# A helical minibinder on an archaeal heptose bisphosphate phosphatase

The surface covered by this minibinder spans helices, strands and loops of D,D-heptose 1,7-bisphosphate phosphatase from a Nitrososphaerota archaeon. The helices present lysines and acidic residues, while the strands and loops offer exposed backbone, asparagines and tyrosine rings. The 63-residue binder lays two helices across this mixed terrain.

Target sequence: MKNKTVFLDRDGVINEQRIDHIKNIDEFKIFSGVGEAIKLLKEKGYLVIIITNQSVIGRKIISETKLEEIHLKLKNYLKQYNTYVDSIYYCPHTPEQNCNCRKPKPGLLIKASEDFNIDLGESYFIGDSEGDLTAASEAECKGILLKKDQTLLEIVKKYFN

Starting binder: QRQSREERRRRARRLIREAERQLAVARHYQRRNRGDPEKQRRYTASFRDMMEVLANLYAELSQ

Computed backbone of the complex, before any changes:
């Protein structure tokens, strides 16, 4: 039996965006309701996997070790809600590097699908940008747009009960 | 409150059931991918987080 999954963008969905990038744990500000939202998805039997573009790595603004520190803050936050994400995938490339994994390309969705035996047709990608929806469409996964005036928790309650 | 406590316990049981089901499936695929070190590291990290949450949920049910 294949797994059903909700893929989440990170910036703009889980945490506040910054024009100058998220460079450390102090800049990584998790939105209200994220812990409960992920907990609800796990209760419904979904895997929850983060897919994020992180050009800060390719631009050498931060190291992969620093990115791991940022994501540890998220994992510790989720632990307080008795929940977790199943994995975090990131593209370290700048747009100029023309890789196959940076959204709007579907490469990380396909990789996660292979790694976790995911039924992409039974799965969703929640993102705040057109690039997220395009990546979902290219992977034959259902896209849900999170608008500026919506929270992840509201979307999860609306689409996943 | 009584209802709040019962609600938390029901949610804890659902979460445990789903996590254990997902763990069993994931261990099956881990065995099928023993030759891929990147996948093994990723699965190990996922299992660690899952097991820690399971321990918390079991502790909650014992209260």
């Amino acid at each position: 039996m294949k797994n059903k999954t909700v893929f989440l963008d990170r910036d703009g969905v889980i945490n506040e965006q910054r024009i100058d990038h998220i460079k450390n744990i102090d800049e990584f500000k998790i939105f209200s309701g994220v812990g409960e939202a992920i907990k609800l998805l796990k209760e419904k039997g979904y895997l929850v996997i983060i897919i994020t573009n992180q050009s800060v790595i390719g631009r050498k603004i931060i190291s992969e070790t620093k990115l791991e520190e940022i994501h540890l803050k998220l994992k510790n936050y989720l632990k307080q809600y008795n929940t977790y994400v199943d994995s975090i995938y990131y593209c370290p490339h700048t747009p100029e590097q023309n890789c196959n994994c940076r959204k709007p390309k579907p490469g990380l969705l396909i990789k996660a699908s292979e790694d976790f035996n995911i039924d992409l047709g039974e799965s969703y990608f929640i993102g705040d940008s057109e690039g997220d929806l395009t990546a979902a469409s290219e992977a034959e996964c259902k896209g849900i747009l999170l608008k500026k005036d919506q929270t992840l928790l509201e979307i999860v309650k609306k689409y996943f009960n | 409150q009584r209802q709040s406590r019962e609600e938390r316990r029901r949610r804890a049981r659902r979460l445990i059931r789903e996590a254990e089901r997902q763990l069993a499936v994931a261990r099956h695929y881990q065995r099928r991918n023993r030759g891929d070190p990147e996948k093994q590291r990723r699965y190990t990290a996922s299992f660690r987080d899952m097991m820690e949450v399971l321990a918390n949920l079991y502790a909650e049910l014992s209260q």

Each round makes one or more swaps in the incumbent, the best design so far. All structures and outcomes come from computational prediction, and none has been measured in an experiment.

## The first helix and the target's Glu43 to Leu47 stretch

Round 1 combines Glu18Leu with Asn56Asp, and predicted binding is much weaker. Binder Glu18 originally rests against target Gly45, while binder Asn56 only grazes target Lys79 and Asn82. The variant cannot be placed reliably, so its contacts offer no explanation, and neither swap can be blamed alone.

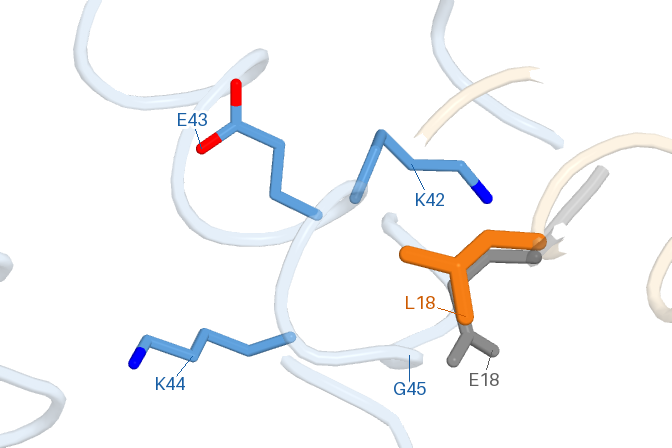
Glu18Leu is overlaid on the earlier pose near target Glu43 and Gly45, with the old side chain gray, the new one orange and target residues blue. Each close-up shows one of several predicted models, with close polar atoms joined by dashes; the description keeps to bonds found in a majority of the models.

In round 2, Arg11Tyr is computed to be highly unfavorable. The arginine forms salt bridges with target Glu36 and Glu43, despite the like charge of target Lys39 nearby. Tyrosine still lies against Lys39 and Glu43 and hydrogen-bonds to the backbone of target Asn82, but it cannot pair charges. Binder Arg14 also loses its bridge to Glu43, which suggests that this acidic patch needs positive partners.

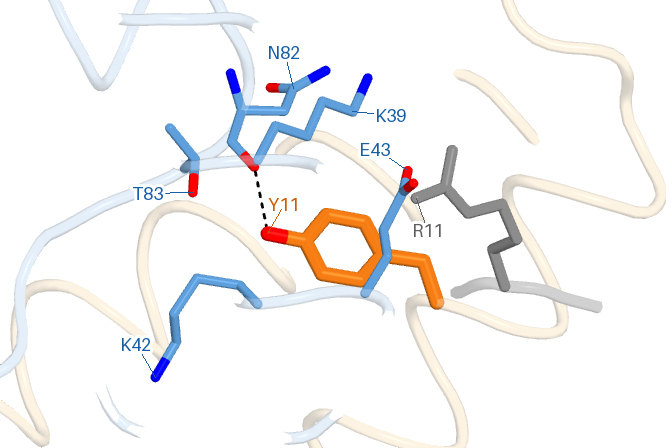
Arg11Tyr appears beside target Lys39, Glu43 and Asn82, with the old binder laid onto the new pose.

Round 3 tries Arg11Trp, which also greatly reduces predicted binding. No trustworthy arrangement of the complex emerges. A large, neutral ring is presumably no substitute for a flexible cation reaching the target's glutamates.

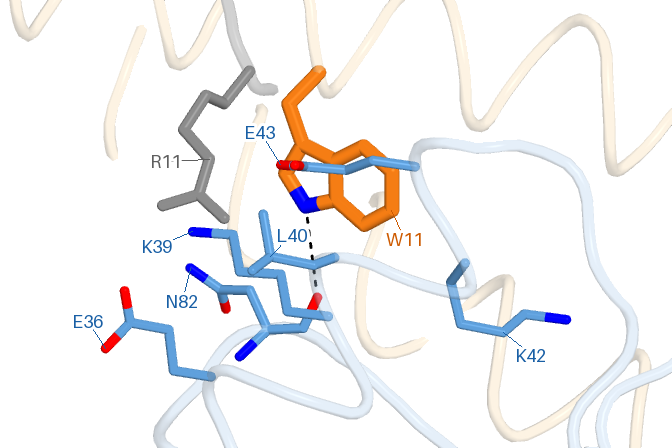
Arg11Trp is shown with target Glu36, Lys39 and Glu43.

With Gln22His in round 4, predicted binding is improved, and the variant becomes the incumbent. Glutamine hydrogen-bonds to target Lys42 and to the backbone of Gly45 and Tyr46, and it touches Leu47. Histidine keeps the Gly45 bond and settles against Gly45, Tyr46 and Leu47. Its flat, polar ring may cover this loop better while still serving the exposed backbone.

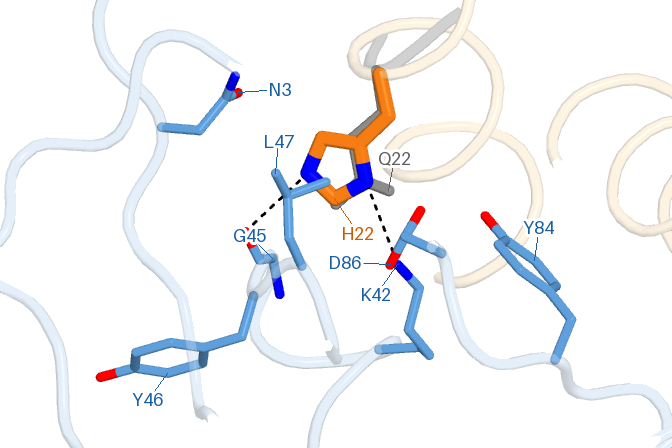
Gln22His sits among target Lys42, Gly45, Tyr46 and Leu47.

Round 5 pairs Arg11Ser with Ser46Ala, a combination predicted to be harmful. Binder Ser11 hydrogen-bonds to target Glu43 but lacks arginine's salt bridges. On the second helix, Ala46 has no hydroxyl to continue serine's bond to the backbone of target Asp86. Either loss could account for the result.

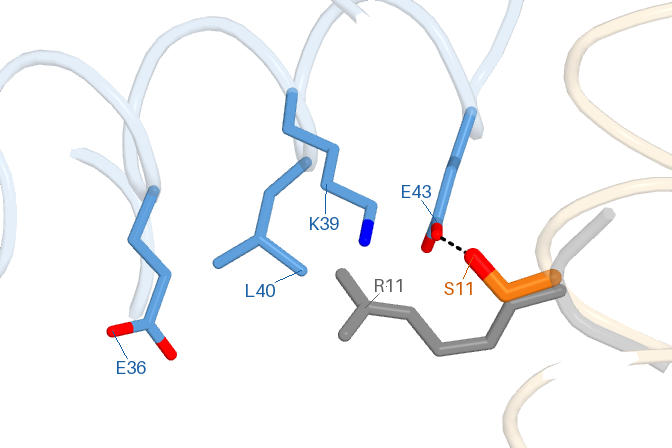
Arg11Ser is drawn near target Glu36, Lys39 and Glu43.

## Around target Asn3, Tyr84 and Phe116

Val25Gln and Val53Ala arrive together in round 6, and predicted binding is stronger, so both are carried forward. Binder Val25 hardly reaches target Met1 and Asn3, whereas the longer, polar glutamine hydrogen-bonds to Asn3. Binder Val53 contacts target Asn82, Thr83 and Tyr84, and alanine retains only Tyr84. The gain could reflect the new bond, an easier fit against the loop, or both.

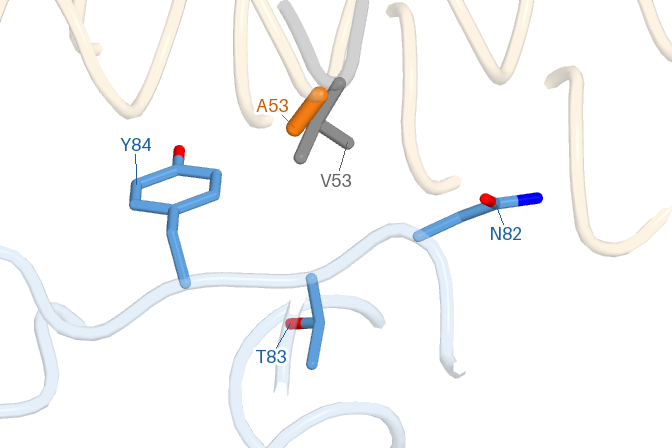
Val53Ala faces target Asn82, Thr83 and Tyr84.

Round 7 makes Arg21Ala, leaving predicted binding essentially unchanged and the incumbent in place. Arginine's hydrogen bond to the backbone of target Gly45 disappears, and alanine finds no lasting contact. A bond made by a long, mobile side chain may earn little more than it costs in lost freedom and hydration.

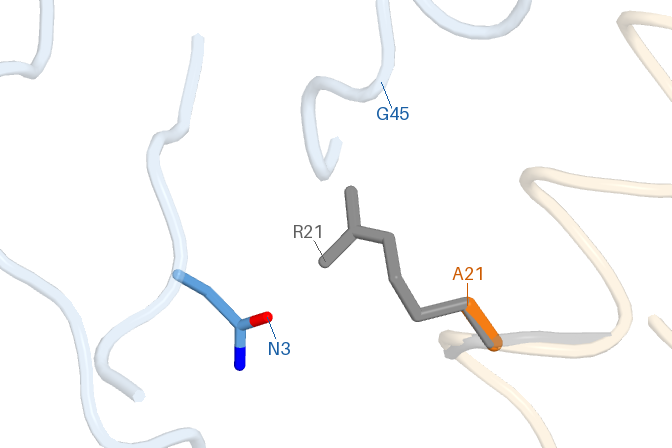
Arg21Ala is shown beside target Asn3 and Gly45.

In round 8, Ala19Gly with Arg42Ile is computed to be unfavorable. Binder Arg42 hydrogen-bonds to target Ser87 and the backbone of Ile88 while lying along Tyr89 and Phe116. Isoleucine keeps only the Phe116 contact. Glycine at binder position 19 largely gives up alanine's contact with target Tyr84 and may loosen the helix, so the cost cannot be assigned to one swap.

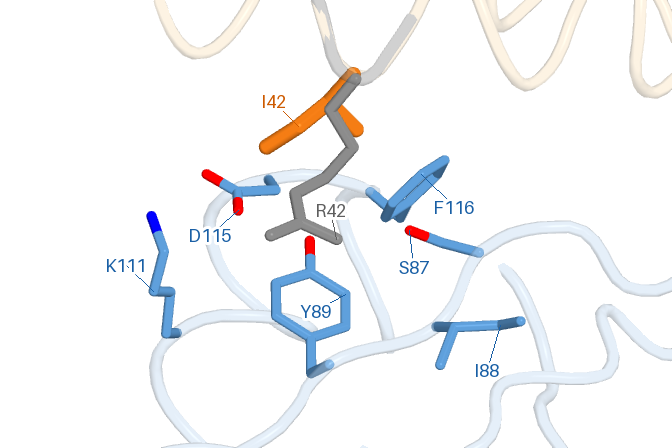
Arg42Ile appears with target Ser87, Ile88, Tyr89 and Phe116.

Round 9 introduces Glu18Asp, and predicted binding is sharply reduced. The charge is conserved, yet the variant has no dependable placement. Glutamate's modest contact with target Gly45 does not explain so large an effect, although aspartate's shorter reach and lower helix propensity might contribute.

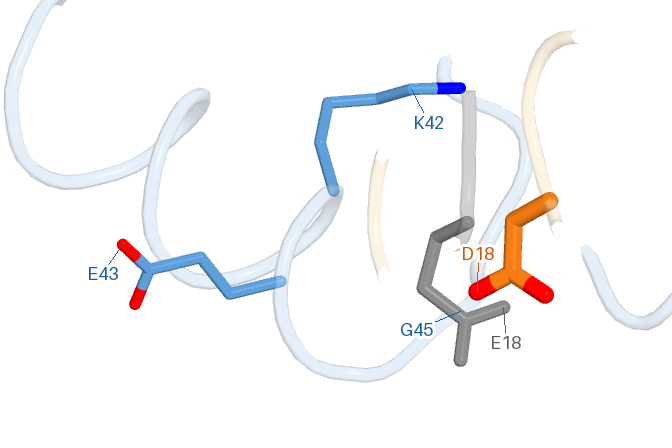
Glu18Asp is drawn with target Lys42, Glu43 and Gly45.

Gln25Arg, in round 10, weakens predicted binding. Arginine hydrogen-bonds to target Asn3 just as glutamine does. However, binder Arg21 loses its bond to the target's Gly45 backbone, and binder His22 loses a bond that it makes to target Lys42 in the incumbent. The larger, charged side chain may be unsettling its neighbors.

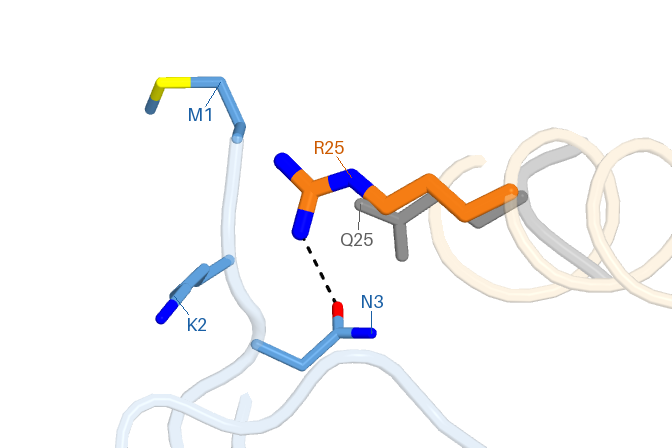
Gln25Arg lies near target Met1, Lys2 and Asn3.

## The second helix and its charged partners

Round 11 joins Tyr43Asn to Ala53Ile and is predicted to be very harmful. In the incumbent, binder Tyr43 bonds to the backbone of target Asp115 and leans on Asp115 and Phe116, while binder Ala53 meets target Tyr84. The variant's position is uncertain. Loss of the aromatic ring and crowding by the branched isoleucine are both plausible causes.

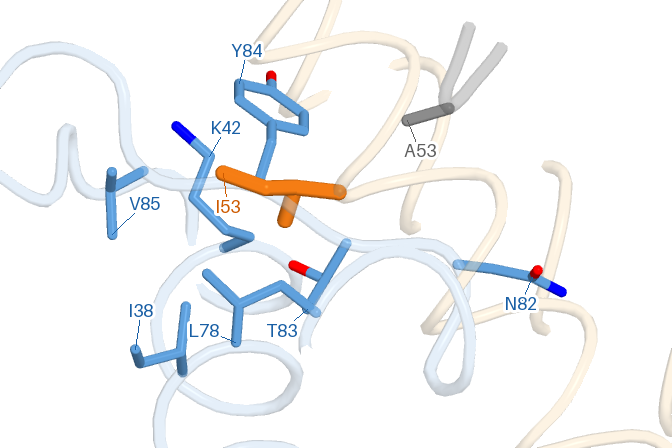
Ala53Ile is overlaid on the earlier pose beside target Asn82, Thr83 and Tyr84.

For Arg42Leu with Ala53Ser, in round 12, predicted binding is reduced. Leucine touches target Asp115 and Phe116 but cannot reproduce arginine's hydrogen bonds to the strand. Serine keeps the contact with target Tyr84 and adds a bond to the Asn82 backbone. Together with round 8, this hints that hydrophobic contact is not enough at binder position 42, though neither round isolates that swap.

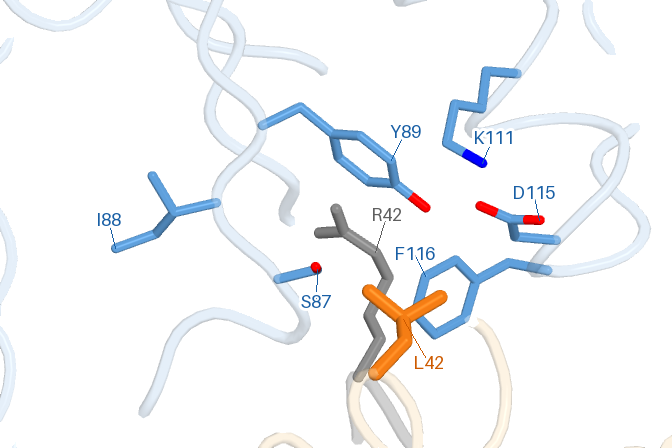
Arg42Leu is shown among target Ser87, Tyr89, Asp115 and Phe116.

Round 13 makes Glu38Arg and Lys39Arg in the binder, and the pair is computed to be strongly unfavorable. The original glutamate forms a salt bridge with target Lys111, and the lysine with target Asp115. No reliable complex is obtained for the variant. Reversing a charge beside Lys111 is the likelier cause on chemical grounds, but the milder swap is not tested separately.

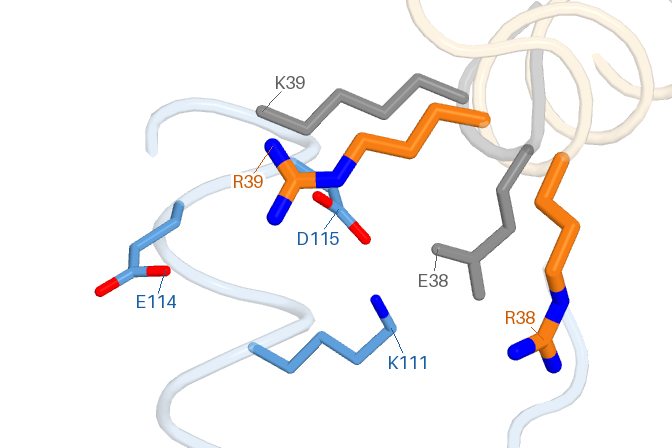
Glu38Arg and Lys39Arg are laid onto the earlier pose near target Lys111, Glu114 and Asp115.

In round 14, Gln25Asn and Asp49Glu leave predicted binding far weaker. Binder Gln25 ordinarily bonds to target Asn3, and binder Asp49 pairs with target Lys75. The new contacts cannot be read with confidence. Each swap preserves the functional group while changing the length by one carbon, so reach may matter at one site or both.

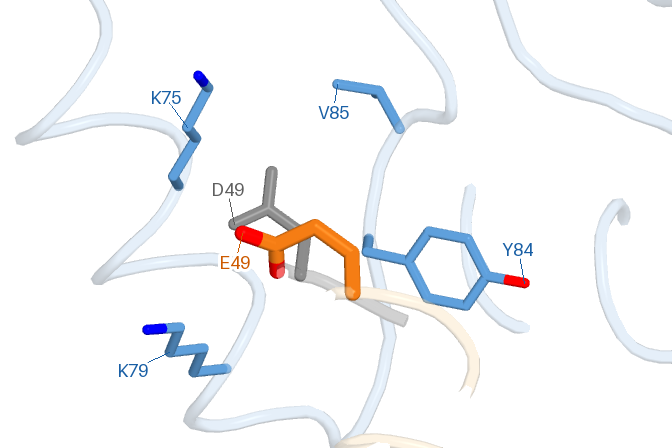
Asp49Glu appears with target Lys75, Lys79 and Tyr84.

## The target's Lys39 to Glu43 helix and the nearby Tyr84 ring

Leu15Ala, the swap in round 15, is predicted to be harmless, though it does not displace the incumbent. Leucine lies across target Lys39, Lys42 and Glu43, whereas alanine just brushes Glu43. That nonpolar contact with flexible, charged side chains apparently contributes little.

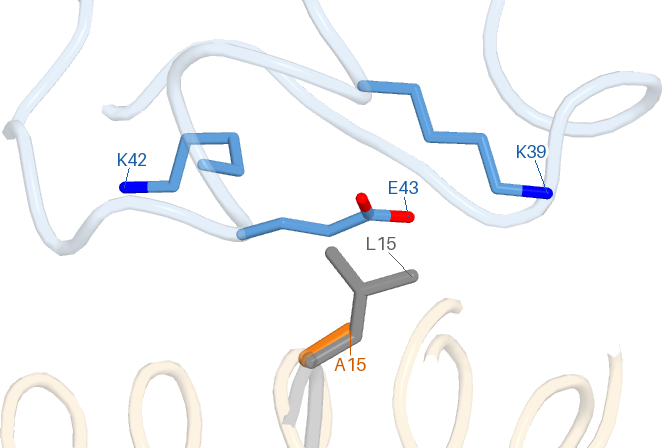
Leu15Ala faces target Lys39, Lys42 and Glu43.

Round 16 tests Leu15Trp, and predicted binding is greatly reduced. The variant finds no convincing place on the target. Since both leucine and alanine are accommodated, the likely limit is space, with the indole too bulky to fit against this helix.

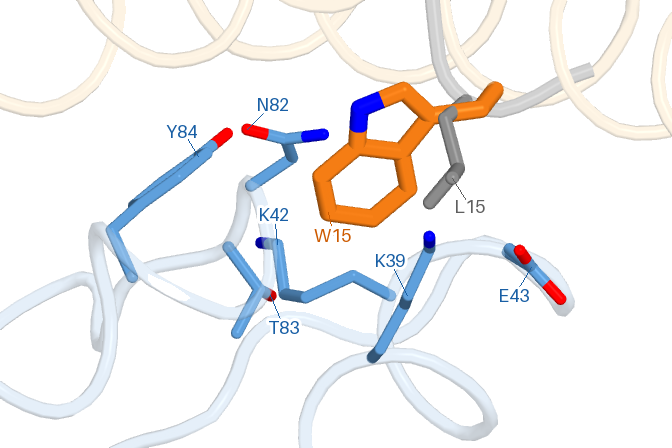
Leu15Trp is drawn with target Lys39, Lys42, Glu43 and Tyr84.

Round 17 repeats Arg11Tyr on the current incumbent, where it is again computed to be highly unfavorable. Tyrosine bonds to target Thr83 and the Asn82 backbone, and binder Gln3 gains bonds to target Lys39 and Glu43. The salt bridges from binder positions 11 and 14 vanish, as in round 2. Added neutral hydrogen bonds seem unable to make up for them.

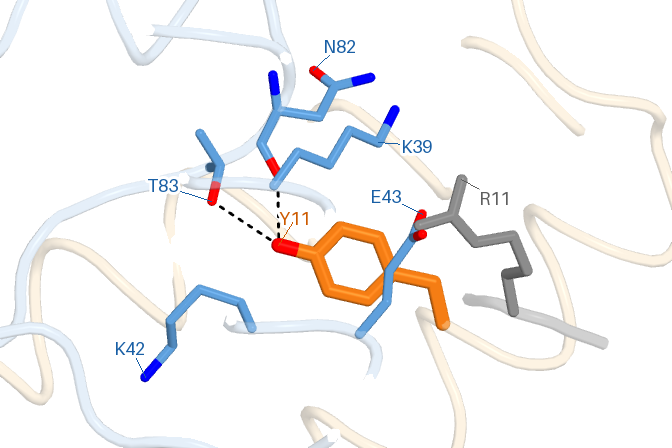
Arg11Tyr is shown near target Glu43, Asn82 and Thr83, with the old binder laid onto the new pose.

In round 18, Met50Ile is predicted to be helpful and is kept. Both side chains rest on target Tyr84. Elsewhere, binder Arg21 gains a bond to target Asn3 and binder Ala53 reaches target Thr83, while binder His22 and Tyr29 lose contact with target Gly45 and Asn117, respectively. The stiffer isoleucine may seat the helix better on the ring, but these mixed changes do not establish the reason.

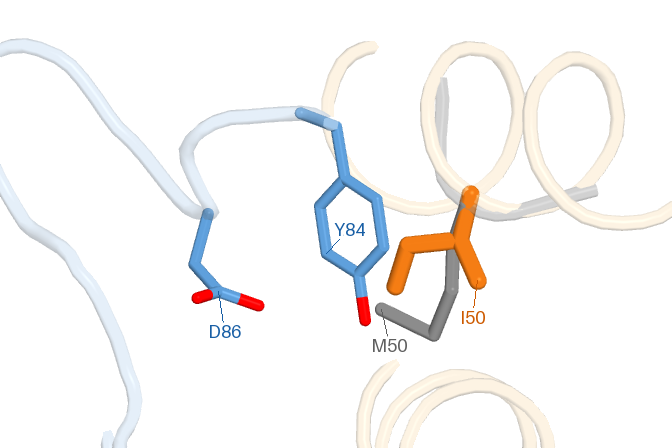
Met50Ile sits beside target Tyr84 and Asp86.

## The interface as a whole

The best design is the incumbent after round 18, carrying Gln22His, Val25Gln, Met50Ile and Val53Ala. Its predicted binding is much stronger than that of the starting binder, and its interface is modelled with confidence.

Final binder: QRQSREERRRRARRLIREAERHLAQARHYQRRNRGDPEKQRRYTASFRDIMEALANLYAELSQ

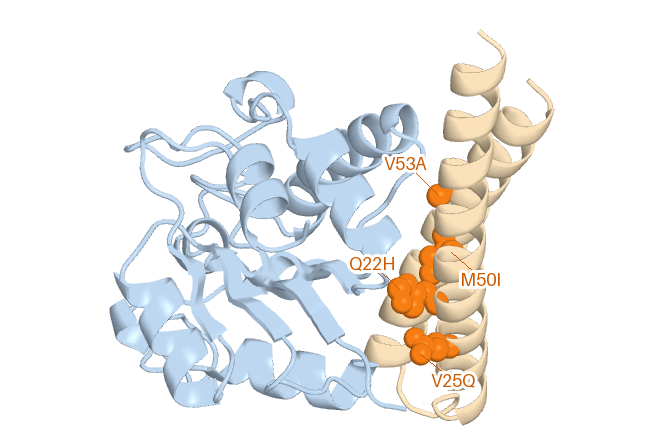
The final complex shows the target in pale blue and the binder in pale orange, with side chains that differ from the start as orange spheres.

On the binder's first helix, the predictions favor arginine at position 11, facing target Glu36 and Glu43, and glutamate over aspartate at 18. They prefer histidine at 22, against target Leu47, and glutamine over arginine at 25, within reach of target Asn3. Binder positions 15 and 21 each tolerate alanine and appear to carry little of the interface.

On the second helix, they favor compact nonpolar residues against target Tyr84, with isoleucine at 50 and, less certainly, alanine at 53. Evidence from paired swaps also supports keeping binder Arg42 and Tyr43, which combine hydrogen bonds with contact to target Phe116, and binder Glu38, Lys39 and Asp49, each opposite a complementary charge.

The predictions argue against aromatic replacements for Arg11, a residue as bulky as tryptophan at 15, and assuming that a change in side-chain length is safe because the charge stays the same.